Fitting a helical minibinder to a superoxide dismutase family protein

A surface made largely of beta strands poses a mixed chemical problem: greasy side chains lie among charges and exposed backbone groups, and a binder must cover the former without leaving the latter unpaired. Our target, a superoxide dismutase family protein from Burkholderiaceae or possibly one domain of it, offered such a surface. All structures and binding effects here came from a predictive model, with no laboratory testing.

The target sequence: MLLGGCGLLFQNHEKRADATLQPTGGNGATGTVTFIERADGVQVSYNLSGMPPNSEHALQIHERGDCIIPASSDGGPVFAPASERSDSGSKVEGDLASIRADANGTATGFIVAPDVSLDGVRSVLSRAIVLHRDTADGYAMVPHGAGPALACGVIRQ

The starting binder, 65 residues in three helices: QEPEYSDEEFEELYDVFPSPNFQRQMRDFQQGNEDFSPRLRRQLAQQYRVYRSFRRYQRRRLRAQ

Predicted structure:
């Protein structure tokens, strides 16, 4: 294993990553998020509980994988690897989804995120995935704040 | 050839689809009784398409054995 050529092939096939989200700031939200590389993007599956009931929340990937330090409960800026001159315009790759909690404070579902990856410059590995109290403005041309974190975890293989 | 079917993908979705939470959300989406944000409506439509596609593919995969 002397050169990087071997690493390119084995990393791109059937890749999986996981995050365990732990509550922040005295909140009760927790759960798991699983990332599976697909031909059309990354399948992001979530199983969350302890959320405020009947509410909608942003699920976002942030640049820094630093959930443990209290001041970084949101992991810094939302992950936006595309250059400022990207043809996709103001889209923010780390702004993955809106998650709706049911009356029991639970949410189970998935999305396919076409603009992120487990490899290369769009890789989400070692970054934080954050469940926010609020929703993000999905049409805005600037990075979105979605309020304080309810839960945070680091995306690991 | 495109075997778009890792076992991991199917097992994850197979755990999601029967969950009561997912089933209720799909039912509410289909009935149009909830005030879903436009973004959430797009996500639910995608989930519904994937759900139908995987169910059909899973059935065909079993018959091909």
């Amino acid at each position: 294993m002397l050169l990087g050529g071997c690493g390119l092939l084995f990393q791109n096939h059937e890749k999986r990553a996981d995050a365990t989200l732990q509550p922040t700031g005295g909140n009760g939200a927790t759960g798991t998020v699983t990332f599976i590389e697909r031909a059309d993007g990354v399948q992001v599956s979530y199983n969350l509980s302890g959320m405020p009931p009947n509410s909608e929340h942003a699920l976002q990937i942030h640049e820094r994988g630093d959930c443990i330090i209290p001041a970084s409960s949101d992991g810094g800026p939302v992950f936006a690897p595309a250059s400022e001159r990207s043809d996709s315009g103001s889209k923010v790759e780390g702004d993955l989804a809106s998650i709706r909690a049911d009356a029991n404070g639970t949410a189970t579902g998935f999305i396919v995120a076409p603009d992120v990856s487990l490899d290369g410059v769009r890789s989400v590995l070692s970054r934080a995935i954050v469940l926010h109290r609020d929703t993000a403005d999905g049409y805005a041309m600037v990075p979105h704040g979605a309020g304080p974190a309810l839960a945070c975890g680091v995306i690991r293989q | 050839q495109e075997p778009e079917y890792s076992d991991e993908e199917f097992e994850e979705l197979y755990d999601v689809f029967p969950s009561p939470n997912f089933q209720r959300q799909m039912r509410d989406f289909q009935q149009g009784n909830e005030d879903f944000s436009p973004r959430l409506r797009r996500q639910l439509a995608q989930q519904y398409r994937v759900y139908r596609s995987f169910r059909r593919y899973q059935r065909r995969r079993l018959r091909a054995q």

With Asp35Leu, the binder was predicted to hold the target far less firmly. Both side chains at this loop position only grazed target Arg100. Removing a negative charge near that arginine may have hurt, but the contacts did not explain so large a loss.

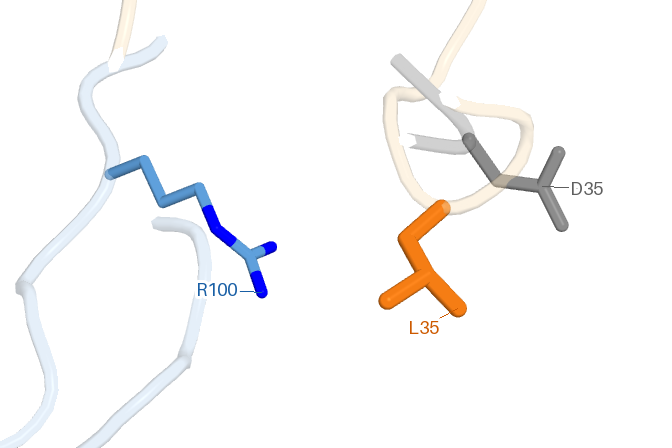
Asp35Leu near target Arg100, with the old side chain gray, the new one orange and target residues blue. The close-ups each come from a single predicted structure, whose polar contacts are dashed; the discussion ignores those that don't recur across predictions.

If Glu12Asp was made instead, predicted binding was much poorer. In the first helix, Glu12 had formed a salt bridge with target Arg16 and rested against target Thr34 and Ile36. The variant could not be placed reliably; perhaps the shorter side chain held its charge too far from the arginine.

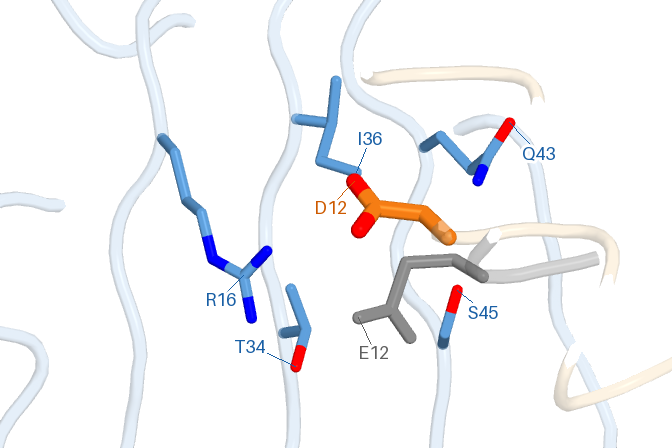
Glu12Asp overlaid on the earlier pose, with target Arg16, Thr34, Ile36, Gln43 and Ser45.

Applied to the starting design, Glu12Asn favored binding in the model. Asparagine gave up the salt bridge, stayed against target Ile36 and hydrogen-bonded to target Gln43 and Ser45. Since it is about the size of aspartate, the advantage probably lay in a neutral amide that both donates and accepts hydrogen bonds. This became the best design so far.

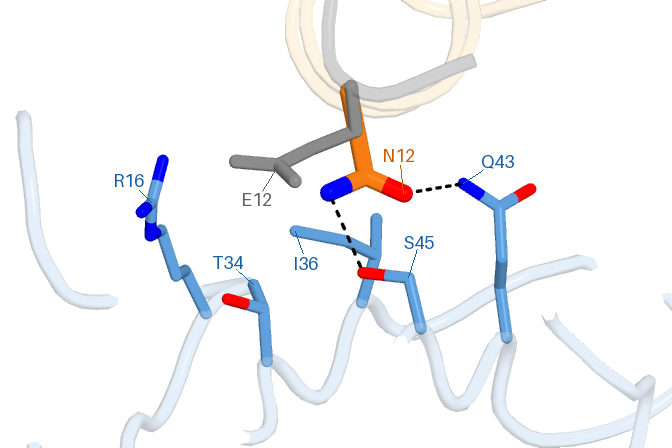
Glu12Asn with target Arg16, Thr34, Ile36, Gln43 and Ser45.

Once that binder acquired Arg61Lys, the complex was predicted to be more stable. Neither residue, late in the third helix, touched the target consistently. Elsewhere, binder Glu9 gained a salt bridge to target Arg38 and binder Val16 and Ser19 engaged target Thr108, while Asn12 lost its new hydrogen bonds. How the lysine acted was unclear, but it was carried forward.

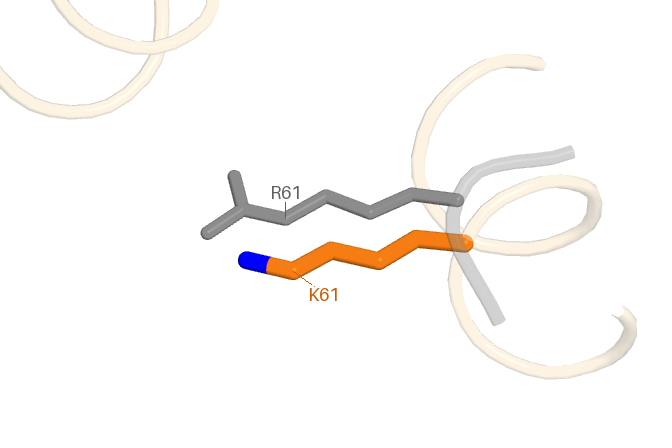
Arg61Lys with the old binder overlaid on the new pose and no target residue close enough to draw.

With Tyr14Gly, the modelled hold on the target was far weaker. Tyr14 had no regular partner on the target, yet the variant found no dependable binding position. Flexible glycine may have loosened the first helix or removed support within the binder.

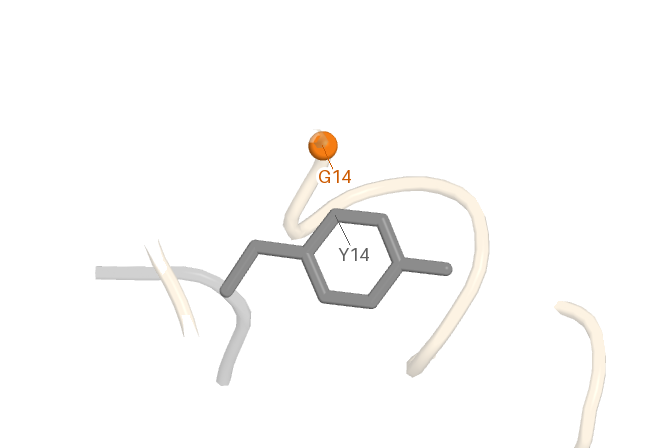
Tyr14Gly overlaid on the earlier pose, with no target residue close enough to draw.

When Val50Ala was made, binding was expected to be much poorer. From the third helix, Val50 had leaned on the ring of target Phe110. With alanine the model could not settle on a complex, suggesting that a lone methyl group covered too little of that hydrophobic surface.

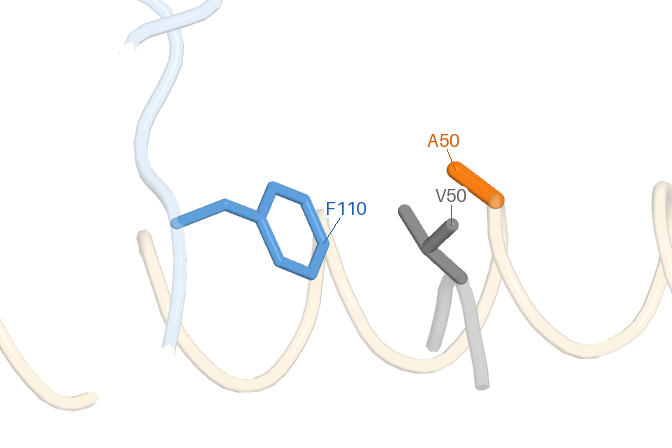
Val50Ala overlaid on the earlier pose, with target Phe110.

Applied to the best design so far, Pro18Glu was roughly neutral for predicted binding. Neither side chain in this loop engaged the target steadily. Binder Asn12 regained its hydrogen bonds to target Gln43 and Ser45 while other contacts, including the salt bridge from binder Glu9, fell away. Proline stayed.

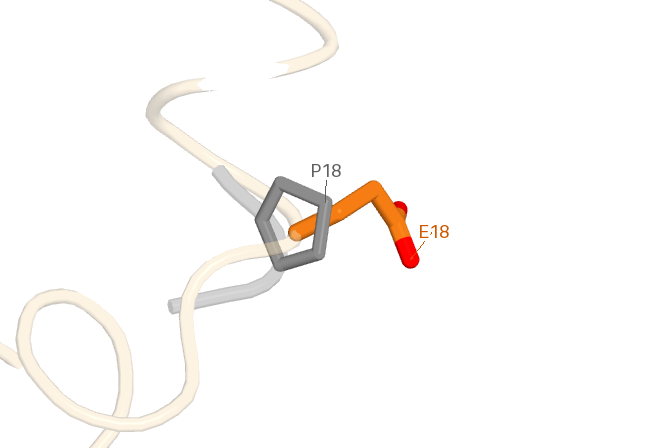
Pro18Glu, with no target residue close enough to draw.

Given Gln43Leu, the binder formed a far less stable complex in the prediction. Its Gln43, in the third helix, had lain against target Ala97 and Ile111 and hydrogen-bonded to the backbone of target Ser98. Leucine cannot make that bond, which may be why no credible arrangement emerged.

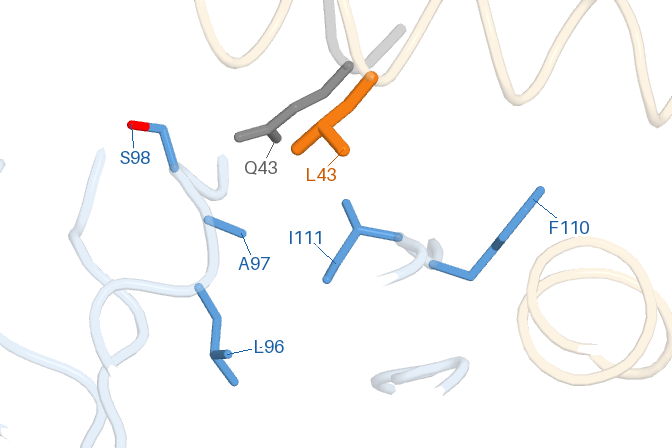
Gln43Leu overlaid on the earlier pose, with target Leu96, Ala97, Ser98, Phe110 and Ile111.

With Leu40Gln, the binder was computed to grip much less firmly. Leu40, also in the third helix, had nestled against target Glu56, Ser98 and Arg100, whereas glutamine only brushed them. Polar residues have nonpolar stretches too, and leucine probably fitted against those.

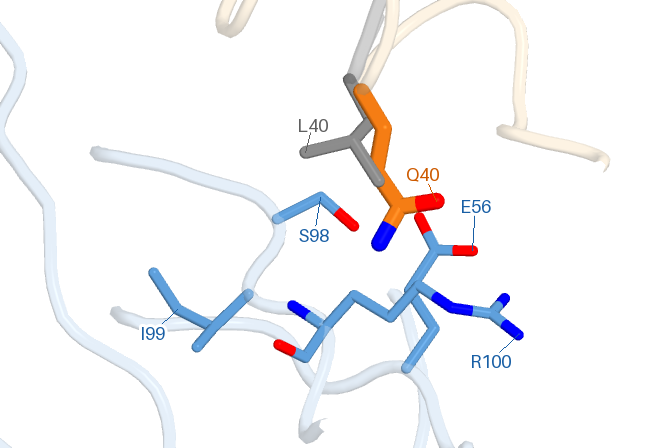
Leu40Gln with target Glu56, Ser98, Ile99 and Arg100.

If Val50Ile was made, binding was likely to be poorer. Isoleucine still met target Phe110, but binder Phe36 lost contact with target Arg100. Taken with the alanine variant, this suggested a space sized for valine, where extra bulk could shift the binder.

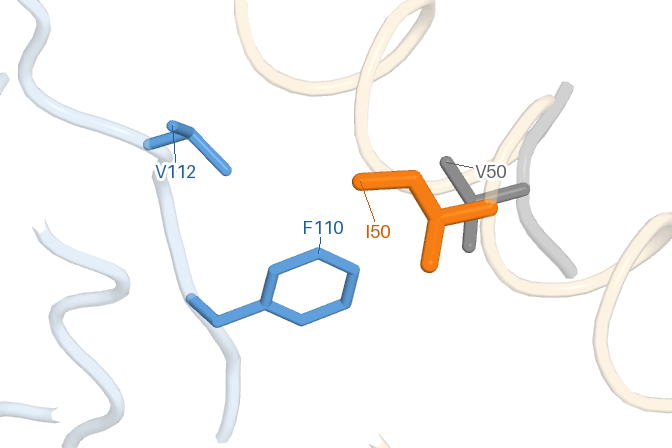
Val50Ile with target Phe110 and Val112.

Introduced into the best design so far, Asn12His disfavored predicted binding. Histidine kept the contact with target Ile36 and both touched and hydrogen-bonded to target Arg16, but binder Asn21 lost a hydrogen bond to target Thr106. The larger ring may have bought local contacts at the expense of the wider fit.

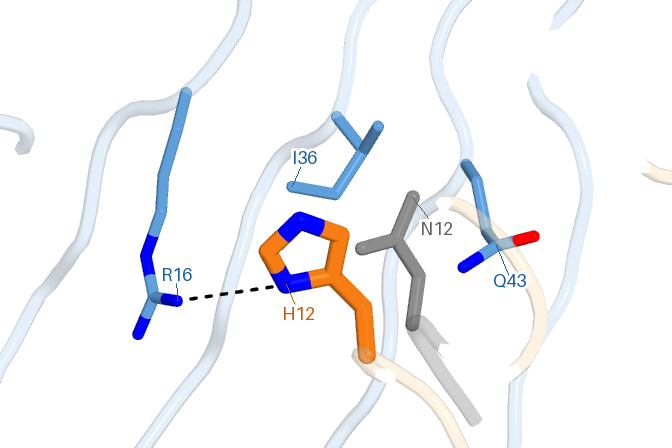
Asn12His with target Arg16, Ile36 and Gln43.

With the binder carrying Gln43Lys, the complex was expected to be much less stable, and its geometry was left uncertain. Lysine can donate hydrogen bonds, but it would bring a charge between target Ala97 and Ile111. As with leucine, the likely problem was losing a neutral amide matched to the backbone of target Ser98.

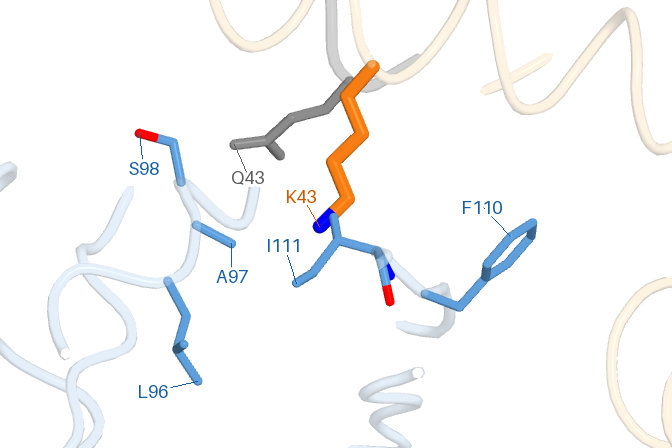
Gln43Lys overlaid on the earlier pose, with target Leu96, Ala97, Ser98, Phe110 and Ile111.

With Glu8Arg, the binder was predicted to hold the target more firmly. By this point Glu8, in the first helix, had no lasting target contact. Arginine formed a salt bridge with target Glu14, and binder Asn12 gained a hydrogen bond to the same glutamate. These gains apparently outweighed the nearby positive charge of target Arg16, and the variant became the best design so far.

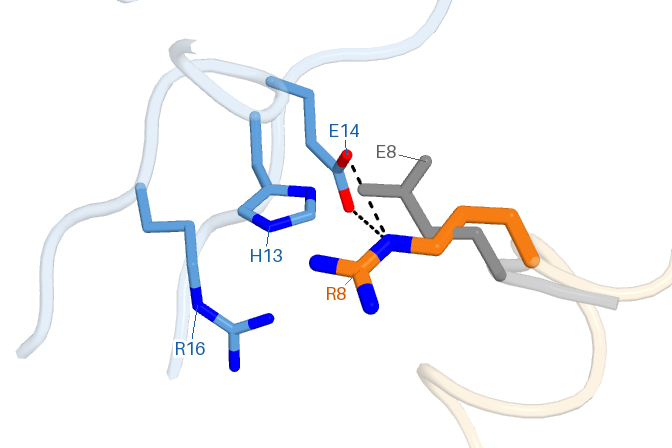
Glu8Arg with target His13, Glu14 and Arg16.

When Leu40Phe was made, modelled binding was far poorer. The ring retained contact with target Arg100 but not Glu56 or Ser98, and binder Asn12 lost hydrogen bonds to target Glu14 and Gln43. Alongside the glutamine variant, this implied that the site needed leucine's shape as well as its hydrophobicity.

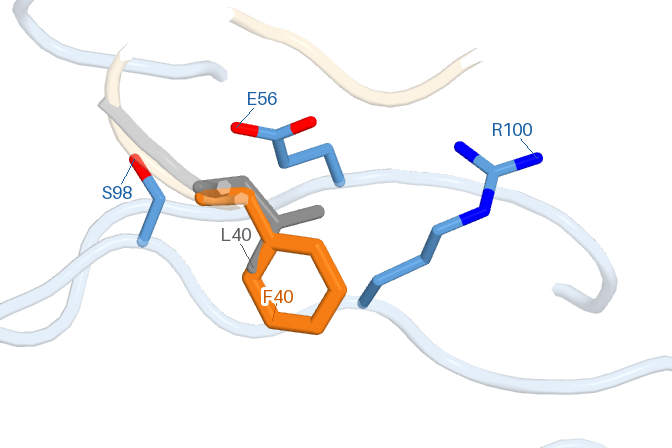
Leu40Phe with target Glu56, Ser98 and Arg100.

Applied to the best design so far, Arg8Val strongly disfavored binding in the model, which gave no trustworthy placement. Valine could not bridge to target Glu14. Yet the earlier glutamate had managed without that bridge, so valine's poor suitability for helices may also have contributed.

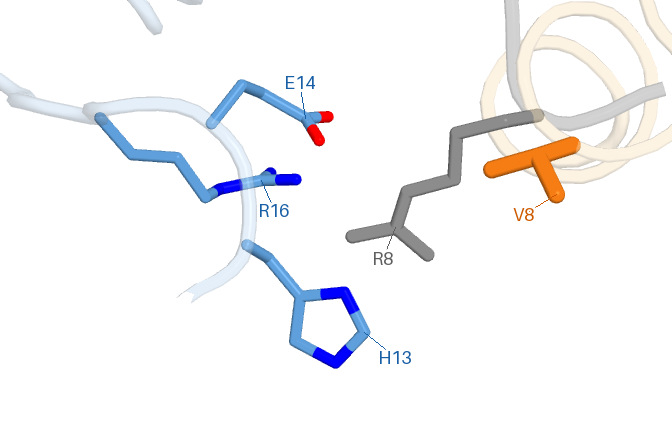
Arg8Val overlaid on the earlier pose, with target His13, Glu14 and Arg16.

Once the binder acquired Leu13Gln, the predicted complex was far less stable. From the first helix, Leu13 had pressed against target Gln43 and Phe110. The variant could not be positioned with confidence, plausibly because a polar amide made a poor cover for the aromatic ring.

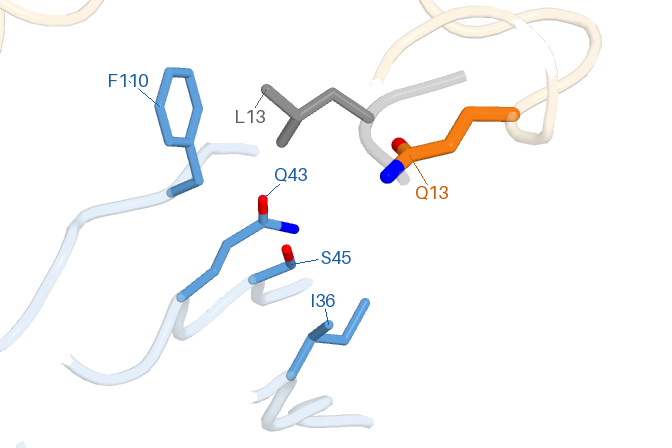
Leu13Gln overlaid on the earlier pose, with target Ile36, Gln43, Ser45 and Phe110.

With Gln25Glu, the computed hold was much weaker. Both residues, in the second helix, merely skimmed target Arg100, so the added charge earned no salt bridge. Binder Asn21 gained a hydrogen bond to target Thr108 but lost one to Asp102, and binder Phe22 slipped off Thr108. Repulsion from nearby acidic residues was one possible cause.

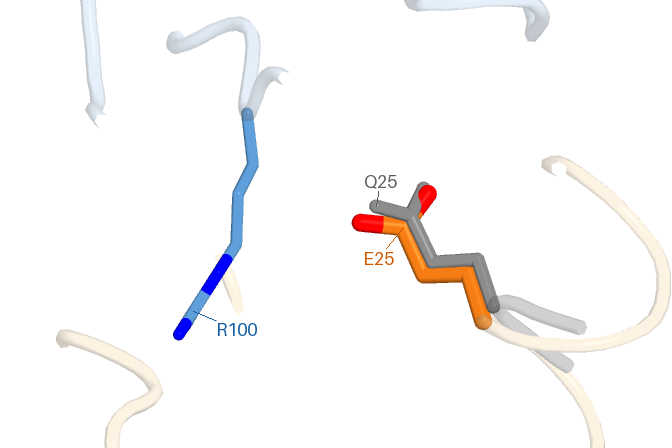
Gln25Glu with target Arg100.

If Asp15Phe was made, binding was predicted to be poorer. Asp15, in the first helix, had hardly reached target Thr108, whereas phenylalanine spread across target Ser45, Tyr46, Asn47 and Thr108. However, binder Asn12 lost its hydrogen bonds to target Glu14, Arg16 and Gln43. The added surface apparently did not repay that loss.

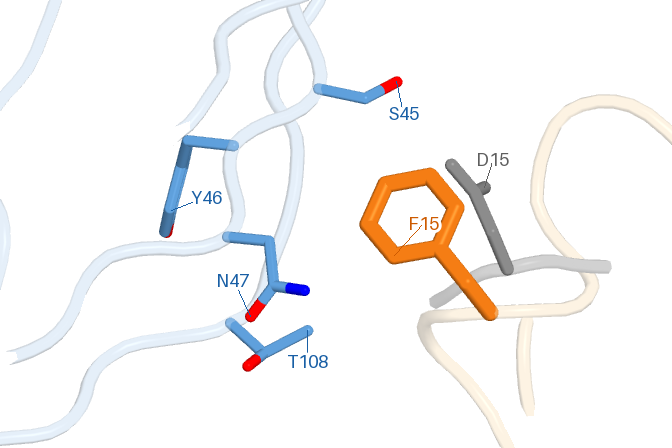
Asp15Phe with target Ser45, Tyr46, Asn47 and Thr108.

The best design overall combined Glu12Asn, Arg61Lys and Glu8Arg, and was predicted to bind far better than the start, with a confidently modelled interface.

Its sequence: QEPEYSDREFENLYDVFPSPNFQRQMRDFQQGNEDFSPRLRRQLAQQYRVYRSFRRYQRRKLRAQ

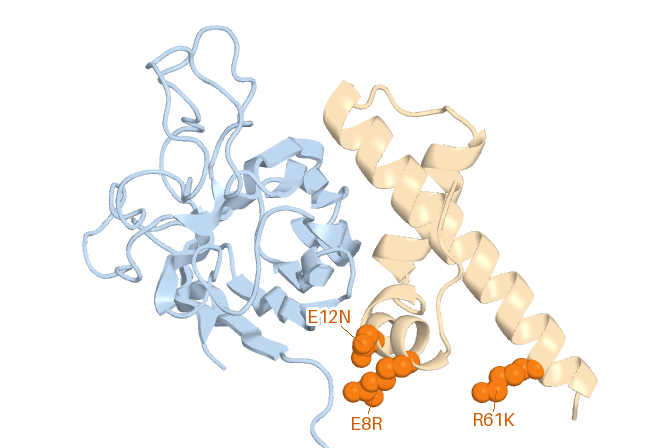
The final complex, with the target pale blue, the binder pale orange and the substituted side chains as orange spheres.

What, then, did this target want? The predictions favored closely fitted hydrophobic side chains around target Phe110, supplied by binder Leu13 and Val50 alongside the untested Phe22, and a leucine at binder position 40 against target Glu56, Ser98 and Arg100. They favored neutral amides at binder position 43, facing the backbone of target Ser98, and position 12, beside target Ile36, together with an arginine at position 8 reaching target Glu14. Lysine was preferred at position 61, for no evident reason.

Other binder residues carried the modelled interface without being varied. Asn21 and Gln47 hydrogen-bonded to the target's strand backbone, while Glu9, Arg24, Glu34 and Arg39 paired with target Arg38, Asp102, Arg100 and Asp95, respectively.

The predictions argued against resizing the fitted hydrophobic residues or making them polar, replacing the favored amides, and adding bulk that cost hydrogen bonds nearby. They also counselled care at binder Tyr14, Gln25 and Asp35, where the substitutions tried were costly despite little or no contact with the target.